# Side-chain swaps in a nanobody against FliS

Target, the flagellar protein FliS: MSFAHNQAMSAYRTAAAQVPPNVAVVKLYDLAIRSIRLAIVSLGEGKVEDTYIAVNKACQVLRGLTSNLRFSPDNDMADTLKSTYVANMIALHTAFGKPDAARRYAQIAEGLLELRNAWADIAGMPRAKSLLQRSTSNAVRTPL

Starting nanobody, numbered sequentially along the chain: EVQLVESGGGLVQAGGSLRLSCVASGITIRYRIMAWYRQPPGNERDWVATILASLQSYADSVKGRFTVSRDNAKNTLYLQMNSLEPEDTATYYCWDHKDQIWGQGTLVTVSS

Predicted starting complex, target first:
């Protein structure tokens, strides 16, 4: 998730000057990330069904983001995003039921947070903090 | 050709309700990321609500009062607005994320 992700982030910033605000998309990323974080909490409480429901909600958001991509022969931004969303959906499904599921969910959520903040920059919205940074900064509770 | 046409705006007293419609042509909205935005007089466009399949998201200022929904048979997006306040006065725009198409807007005026 390093070099290809960094290329996607760079392409986003170049396009930002030409693209209308995408608050709607940022809020969908927030929903996906929140759903993955809920899966982590539910897993830690032993609530297997709630974990599964939360993972499926995150996948539903990612599937919707994928189907709403606009492809262009002039650049590969949508192709890169599609590959990323598909890989994250696979990673979420693969992690379910594994001994290290919570760690895998956290990694997926962090990767999505980086993309969310790239969209937030384009939309003129504030960046959200990572779960690890919130832990070290006496976590500021967001109102939702 | 993709077109989004809003309707249902008008003058309403505070506390009242309106339902806005956005009829889409040239696309099928069933699985589209669709949103409502509003532009108060003299201000920038603000996000109101998003719908994706069965998922919805709302701006804090409208939660509990506004509901976004879709009728797939009519290819129409709705915004049900209840408990309207003068601060809800704006031109409301329907937006399709994938093709980045805006409607022409429909004016809602809420009088005190």
């Amino acid at each position: 998730m390093s070099f290809a992700h960094n290329q996607a982030m760079s392409a986003y910033r170049t396009a930002a000057a030409q693209v209308p605000p995408n608050v709607a998309v940022v809020k969908l990323y927030d929903l996906a990330i929140r759903s993955i974080r809920l899966a982590i909490v539910s897993l830690g409480e032993g609530k297997v069904e709630d974990t599964y429901i939360a993972v499926n909600k995150a996948c539903q958001v990612l599937r919707g983001l994928t189907s709403n991509l606009r492809f262009s022969p002039d650049n590969d931004m949508a192709d890169t995003l599609k590959s990323t969303y598909v890989a994250n959906m696979i990673a979420l499904h693969t992690a379910f039921g594994k001994p290290d599921a919570a760690r895998r969910y956290a990694q997926i959520a962090e990767g999505l947070l980086e993309l969310r903040n790239a969209w937030a920059d384009i939309a003129g919205m504030p960046r959200a903090k990572s779960l690890l940074q919130r832990s070290t900064s006496n976590a500021v509770r967001t109102p939702l | 050709e993709v077109q989004l046409v809003e309707s249902g705006g008008g003058l309403v007293q505070a506390g009242g309700s309106l339902r806005l419609s956005c009829v889409a042509s040239g696309i099928t909205i069933r699985y589209r990321i669709m949103a409502w935005y509003r532009q108060p007089p003299g201000n920038e466009r603000d996000w109101v609500a998003t719908i994706l399949a069965s998922l919805q998201s709302y701006a804090d200022s409208v939660k509990g009062r506004f509901t976004v929904s879709r009728d797939n048979a009519k290819n129409t997006l709705y915004l049900q607005m209840n408990s309207l306040e003068p601060e809800d006065t704006a031109t409301y725009y329907c937006w399709d994320h994938k093709d980045q198409i805006w409607g022409q807007g429909t004016l809602v005026t809420v009088s005190s």

All structures and binding outcomes here were predicted by computation, and none was measured in an experiment.

## T50G/S54T

The calculation strongly disfavored T50G/S54T relative to the starting design, which served as the reference. In the binder's CDR2, Thr50 had rested against target Ala24 and Leu28, while Ser54 only grazed Gln60. Glycine has no side chain to cover that nonpolar patch, a plausible cost. However, the mutant could not be placed reliably on FliS, so its contacts were unknown.

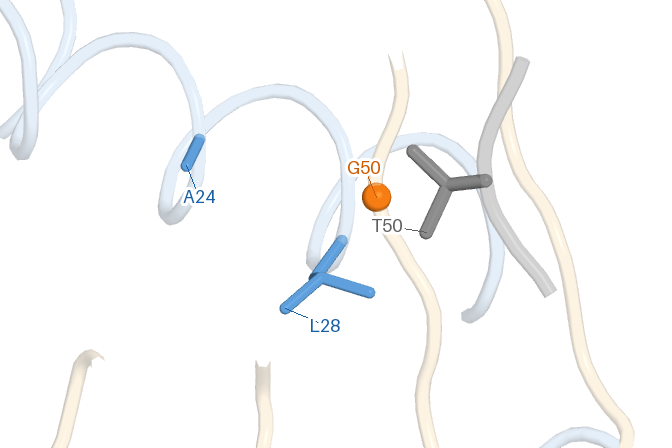
T50G beside FliS Ala24 and Leu28, with the old side chain in gray, the new residue in orange and the target's residues in blue. Throughout, dashed lines are the polar contacts of just the one model drawn; only those that persist from model to model count as bonds in the text.

## I33S/K98L

I33S/K98L was predicted to be highly deleterious. Ile33 in CDR1 had touched target Leu28, Leu65 and Asn68, with a backbone hydrogen bond to Asn68. Lys98 in CDR3 had lain against Asn68 and hydrogen-bonded to the Ser67 backbone. No dependable complex emerged, but serine offers less nonpolar surface and a leucine side chain cannot donate a hydrogen bond, so either swap could have hurt.

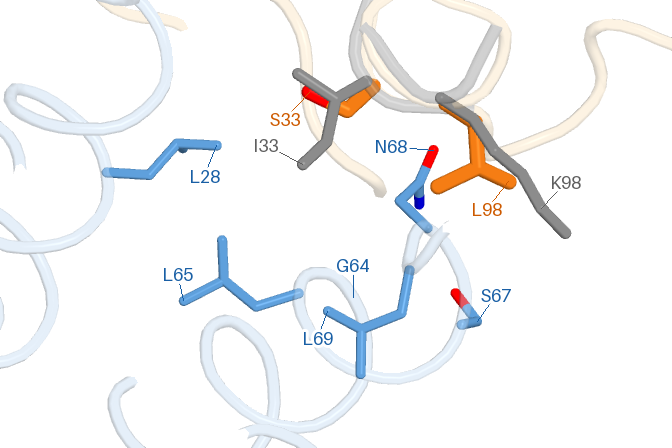
I33S/K98L overlaid on the reference pose, near FliS Leu28, Leu65, Ser67 and Asn68.

## L52V/L55P

Swapping two CDR2 leucines in L52V/L55P was heavily disfavored. Leu52 had covered target Leu28 and Gly64, and Leu55 had nestled among Leu31, Lys57, Gln60 and Val61. Valine has a shorter reach and proline constrains the backbone, so the loop may have fitted these helices less well. The mutant's position remained uncertain.

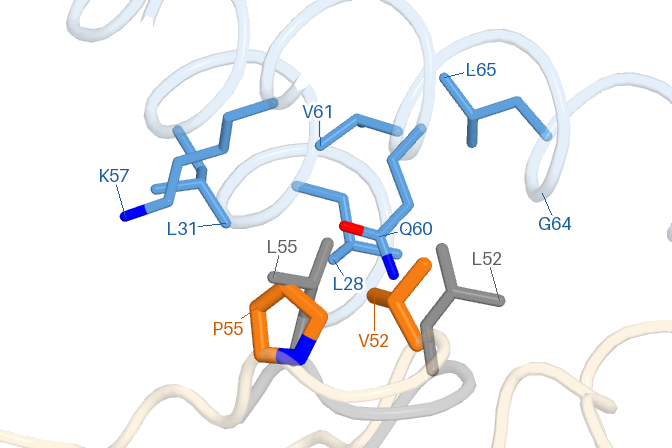
L52V/L55P superimposed on the reference pose, with FliS Leu28, Leu31, Val61 and Gly64.

## I33T/L52Y

For I33T/L52Y, the predicted effect was strongly deleterious. Binder Ile33 and Leu52 had both leaned on target Leu28. Each swap brought a hydroxyl toward this greasy spot, and burying a hydroxyl without a partner is costly. That explanation was only an inference, since the modelled arrangement was unreliable.

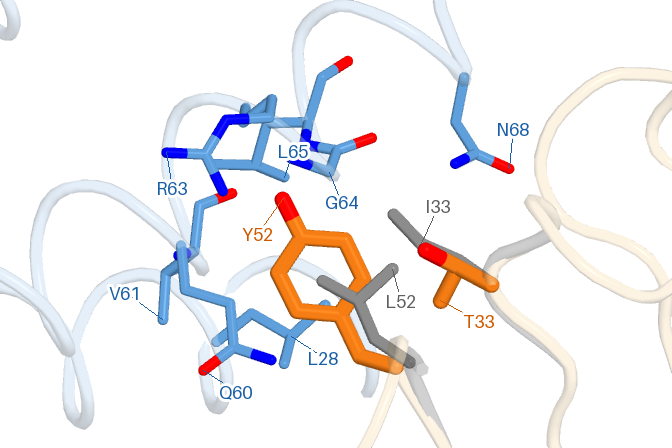
I33T/L52Y laid onto the reference pose, near FliS Leu28, Gly64, Leu65 and Asn68.

## L52F/S57I

L52F/S57I was disfavored by a wide margin. Phenylalanine kept binder position 52 hydrophobic, but its rigid ring may have suited the surface at target Leu28 and Gly64 less well than leucine did. Binder Ser57 had only brushed Lys27, though a branched replacement could also have mattered. No trustworthy placement was available to distinguish these ideas.

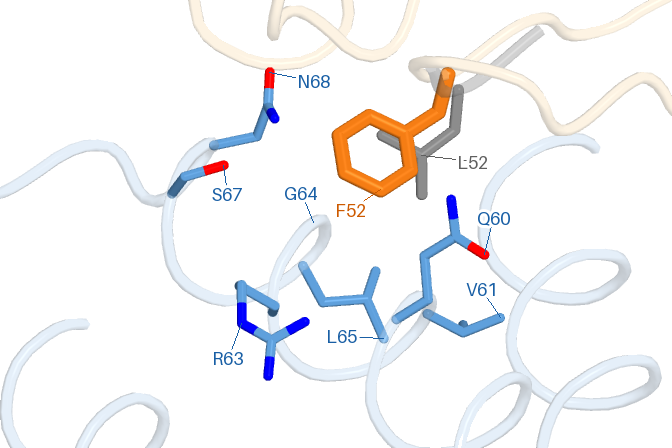
L52F with FliS Val61, Gly64, Leu65 and Asn68.

## H97S/D99Q

The CDR3 mutant H97S/D99Q was predicted to be deleterious. His97 had sat against target Val25, and Asp99 had been just within reach of Arg70. The swaps removed a ring and a negative charge that may have attracted the arginine. With the new contacts unresolved, neither loss could be singled out.

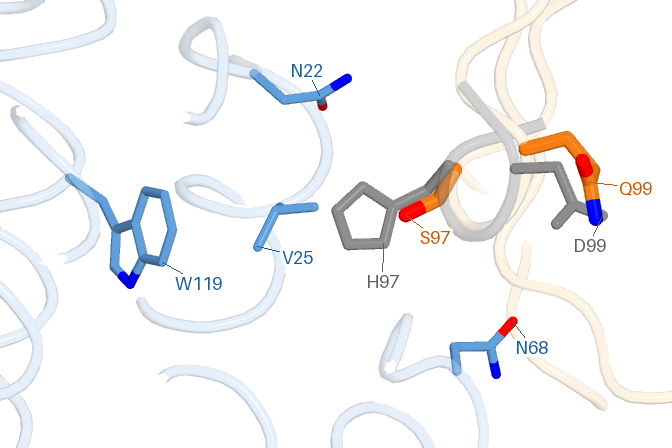
H97S/D99Q with FliS Asn22, Val25, Asn68 and Trp119.

## Y31H/T50Y

The calculation disfavored Y31H/T50Y. Tyr31 in CDR1 had made a backbone hydrogen bond to target Asn68, which histidine could in principle retain. Replacing the compact Thr50 with tyrosine may have crowded target Ala24 and Leu28, although the complex was too uncertain to show this.

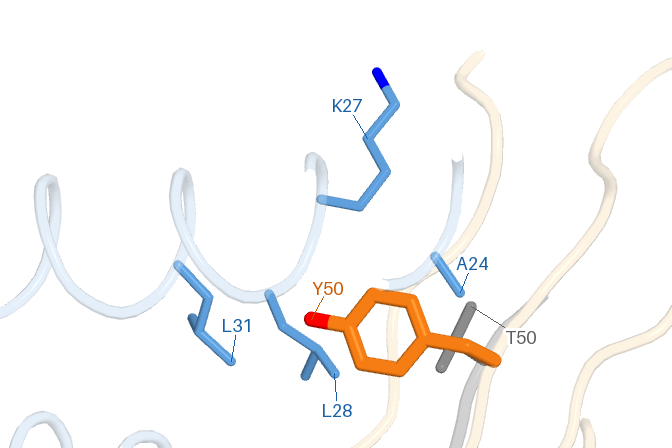
T50Y beside FliS Ala24, Lys27, Leu28 and Leu31.

## L52T/D99H

L52T/D99H came out as severely deleterious in the prediction. Threonine is shorter and more polar than the leucine that had met target Leu28 and Gly64, while histidine removed the binder's negative charge near Arg70. Both were plausible liabilities, but the mutant had no well-defined binding mode.

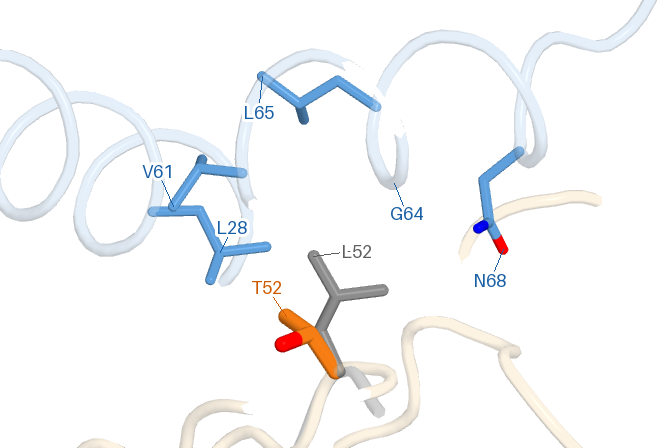
L52T overlaid on the reference pose, near FliS Leu28, Val61 and Gly64.

## Y31M/T50S

Y31M/T50S was disfavored. Serine kept the hydroxyl of binder Thr50 but lacked its methyl group, perhaps thinning the contact with target Ala24 and Leu28. Methionine's effect was harder to judge, because Tyr31 had engaged target Asn68 through the backbone and the new interface could not be established.

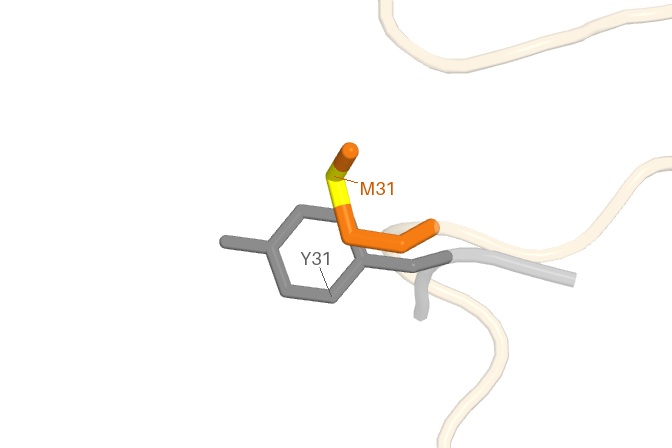
Y31M, with no target residue near enough to be drawn.

## I33E/L55H

A strongly deleterious effect was predicted for I33E/L55H. Glutamate put a charge where isoleucine had met target Leu28 and Leu65. Histidine put a polar ring where leucine had contacted Leu31, Val61 and their neighbors. Poorer hydrophobic matching seemed likely, though no credible geometry confirmed it.

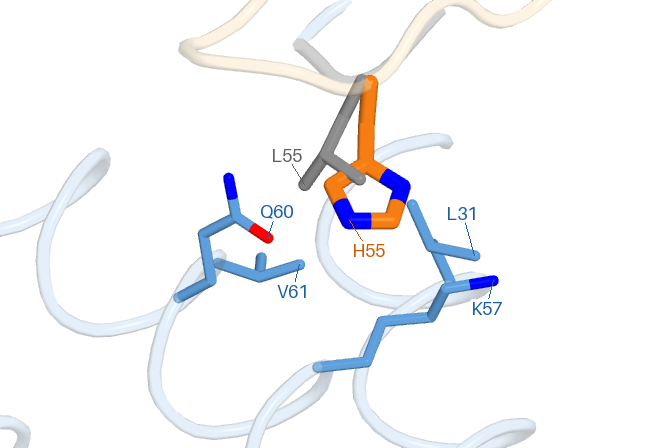
L55H set onto the reference pose, among FliS Leu31, Lys57, Gln60 and Val61.

## S57H/Q100N

The calculation sharply disfavored S57H/Q100N. Binder Ser57 had made only glancing contact with target Lys27, and Gln100 in CDR3 had no consistent partner. These sparse contacts did not explain the result, and the mutant's own interface was undetermined.

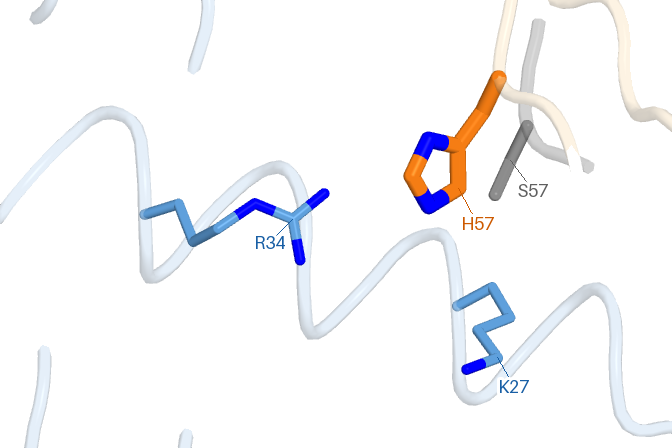
S57H near FliS Lys27 and Arg34.

## I33R/L52Y

I33R/L52Y was predicted to be deleterious, leaving the starting design as the reference. Two aliphatic binder residues on target Leu28 became larger and more polar, and no reliable complex resulted. The setback was smaller than with I33T/L52Y, possibly because arginine's long hydrocarbon stem replaced some of isoleucine's nonpolar surface.

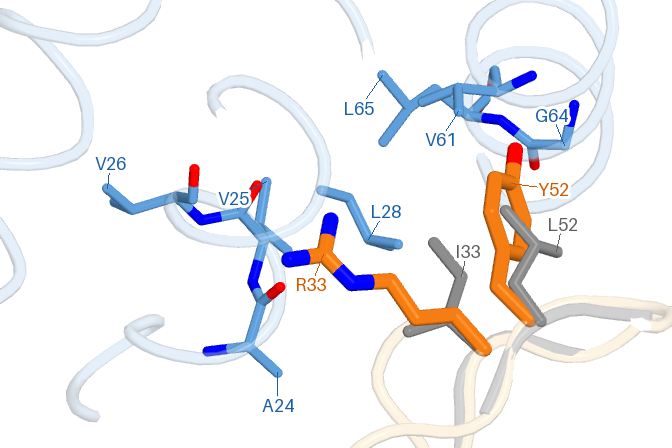
I33R/L52Y superimposed on the reference pose, with FliS Val25, Leu28, Gly64 and Leu65.

## Y31H/A53G

The calculation strongly favored Y31H/A53G, which became the reference. Binder His31 kept tyrosine's backbone hydrogen bond to target Asn68, and position 53 in CDR2 had no persistent target contact before or after. The contacts therefore did not account for the gain.

Glycine permits backbone angles that alanine resists, so it may have let CDR2 settle more comfortably. Y31H had also appeared in a disfavored mutant with T50Y, but neither of the present swaps was tested alone, and the credit belonged to the pair.

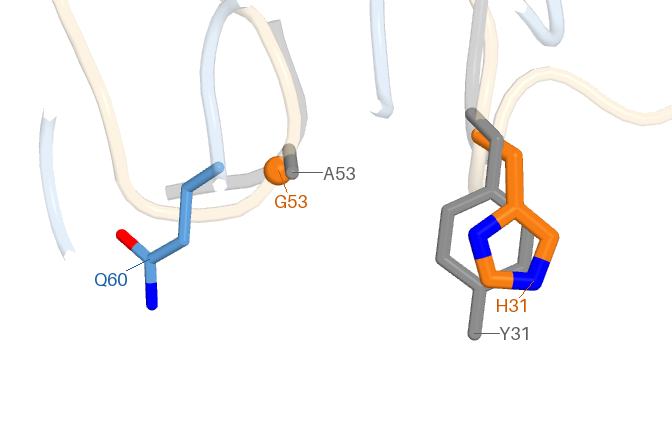
Y31H/A53G with FliS Gln60.

## R32T/S57R

Against the new reference, R32T/S57R was predicted to be very deleterious. Arg32 in CDR1 had skimmed target Asn68, as Ser57 had skimmed Lys27. An arginine at binder position 57 would bring bulk and positive charge toward that lysine. Crowding or repulsion was conceivable, but the mutant's placement was too doubtful to tell.

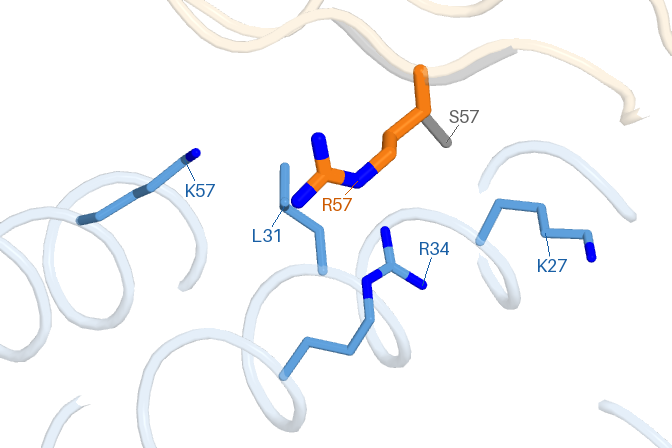
S57R laid onto the reference pose, near FliS Lys27, Leu31, Arg34 and Lys57.

## R32D/H97G

R32D/H97G was predicted to be beneficial, and both swaps joined the reference. Binder Asp32 grazed target Asn68 just as arginine had, while Gly97 gave up histidine's contact with Val25. Elsewhere, binder Ile33 lost touch with target Leu65, and binder Thr50 with target Ala24.

These losses offered no explanation for an improvement. A more negative binder might have suited a site bearing several lysines and arginines, or glycine might have eased the shape of CDR3.

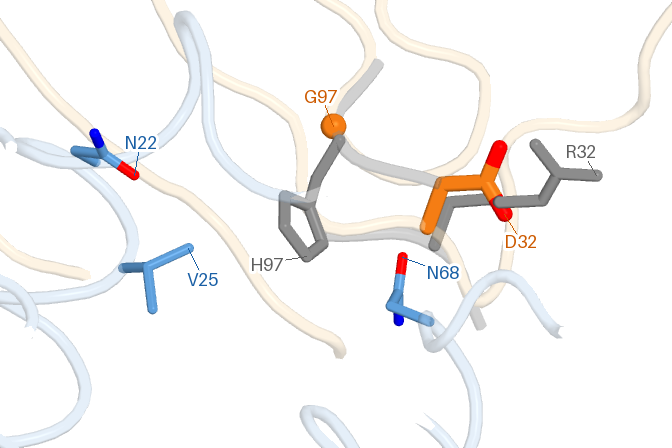
R32D/H97G with FliS Asn22, Val25 and Asn68.

## W95Q/D99E

The CDR3 pair W95Q/D99E was favored and carried forward. Trp95 had pressed against target Ala24, whereas Gln95 only lightly touched Asn22 and Ala24. Glu99 formed a salt bridge with target Arg70, which aspartate had scarcely reached. Its extra methylene probably supplied the needed length.

The interface also shifted elsewhere. Framework Tyr37 gained contact with target Val23, binder Gly97 made a backbone hydrogen bond to Asn22, and binder Gln100 settled against Pro20. In exchange, framework Trp47 left target Ala24 and binder Leu55 left Leu31. Removing the bulky Trp95 may have allowed this adjustment, so the salt bridge could not take sole credit.

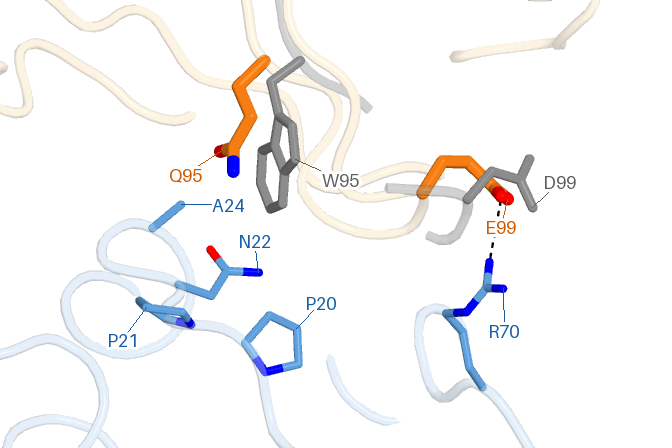
W95Q/D99E with FliS Pro20, Asn22, Ala24 and Arg70.

## L55W/S57Q

L55W/S57Q was strongly disfavored and was not kept. Binder Trp55 retained leucine's contacts with target Lys57, Gln60 and Val61 and also reached Leu31. Where binder Ser57 had brushed Lys27 and Arg34, glutamine lay against Lys27 and hydrogen-bonded to its backbone.

Farther away, however, binder Tyr37 lost a hydrogen bond to the target's Ala24 backbone, and Gly97 lost its bond to Asn22. The larger CDR2 side chains may have won local contact by displacing the rest of the nanobody.

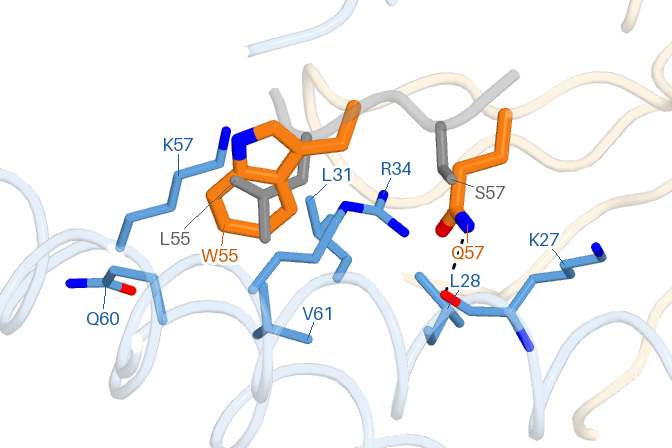
L55W/S57Q among FliS Lys27, Leu31, Lys57, Gln60 and Val61.

## G97T/E99W

G97T/E99W was predicted to be neutral, so the reference stood. Binder Thr97 lacked glycine's backbone hydrogen bond to target Asn22 and made only faint contact with Asn22, Ala24 and Val25. Trp99 traded the salt bridge for packing against target Arg70, which binder Lys98 now also touched. Aromatic rings can pair well with arginine, and the new packing may have offset the lost polar interactions.

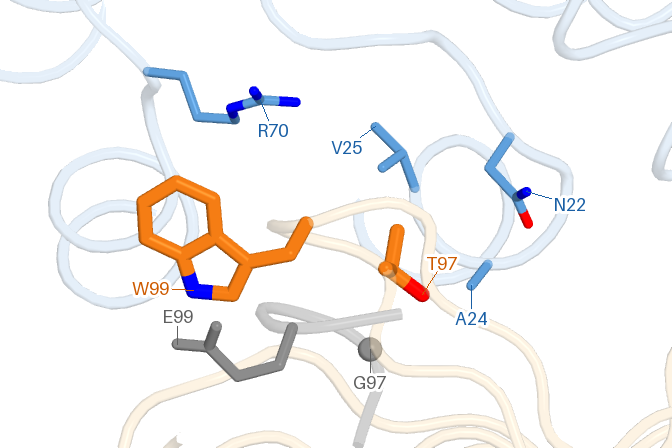
G97T/E99W beside FliS Asn22, Ala24, Val25 and Arg70.

## The final design and what FliS asks of a binder

The best design carried Y31H/R32D/A53G/W95Q/H97G/D99E. The calculation favored it greatly over the start and modelled its interface with confidence.

Final sequence: EVQLVESGGGLVQAGGSLRLSCVASGITIRHDIMAWYRQPPGNERDWVATILGSLQSYADSVKGRFTVSRDNAKNTLYLQMNSLEPEDTATYYCQDGKEQIWGQGTLVTVSS

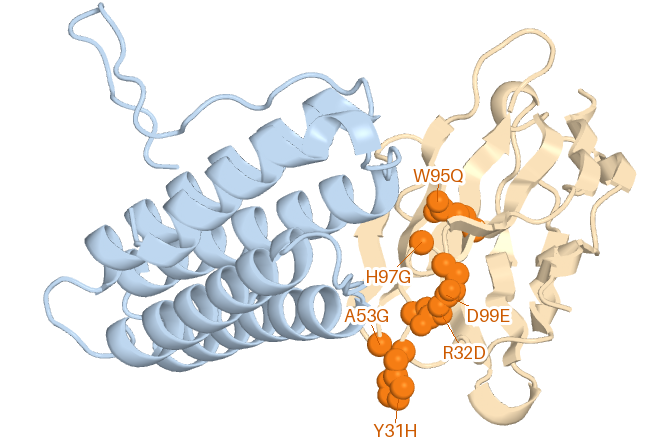
The whole final complex, with FliS in pale blue, the binder in pale orange and the side chains that differ from the start as orange spheres.

The predictions favored a largely hydrophobic center of moderate-sized side chains against the FliS helices. Binder Ile33, Thr50 and Leu52 converged on target Leu28, while Leu55 lay against Lys57, Gln60 and Val61. The framework aromatics Tyr37 and Trp47 covered target Val23.

Around this center, they favored polar anchors. Binder His31 and Ile33 made backbone hydrogen bonds to target Asn68, and Gly97 made one to Asn22. Binder Lys98 and Tyr37 bonded to the backbones of Ser67 and Ala24, respectively, and Gln100 rested on Pro20. Target Arg70 was matched by glutamate at binder position 99, although tryptophan was tolerated there alongside G97T.

The swaps to avoid, by these predictions, were those disturbing binder Ile33, Thr50, Leu52 or Leu55, or enlarging Ser57. Every such mutant was disfavored, though each carried two swaps. The favored mutants left that center's residues alone and each paired a smaller side chain, at position 53, 95 or 97, with a polar or acidic replacement elsewhere in the loops.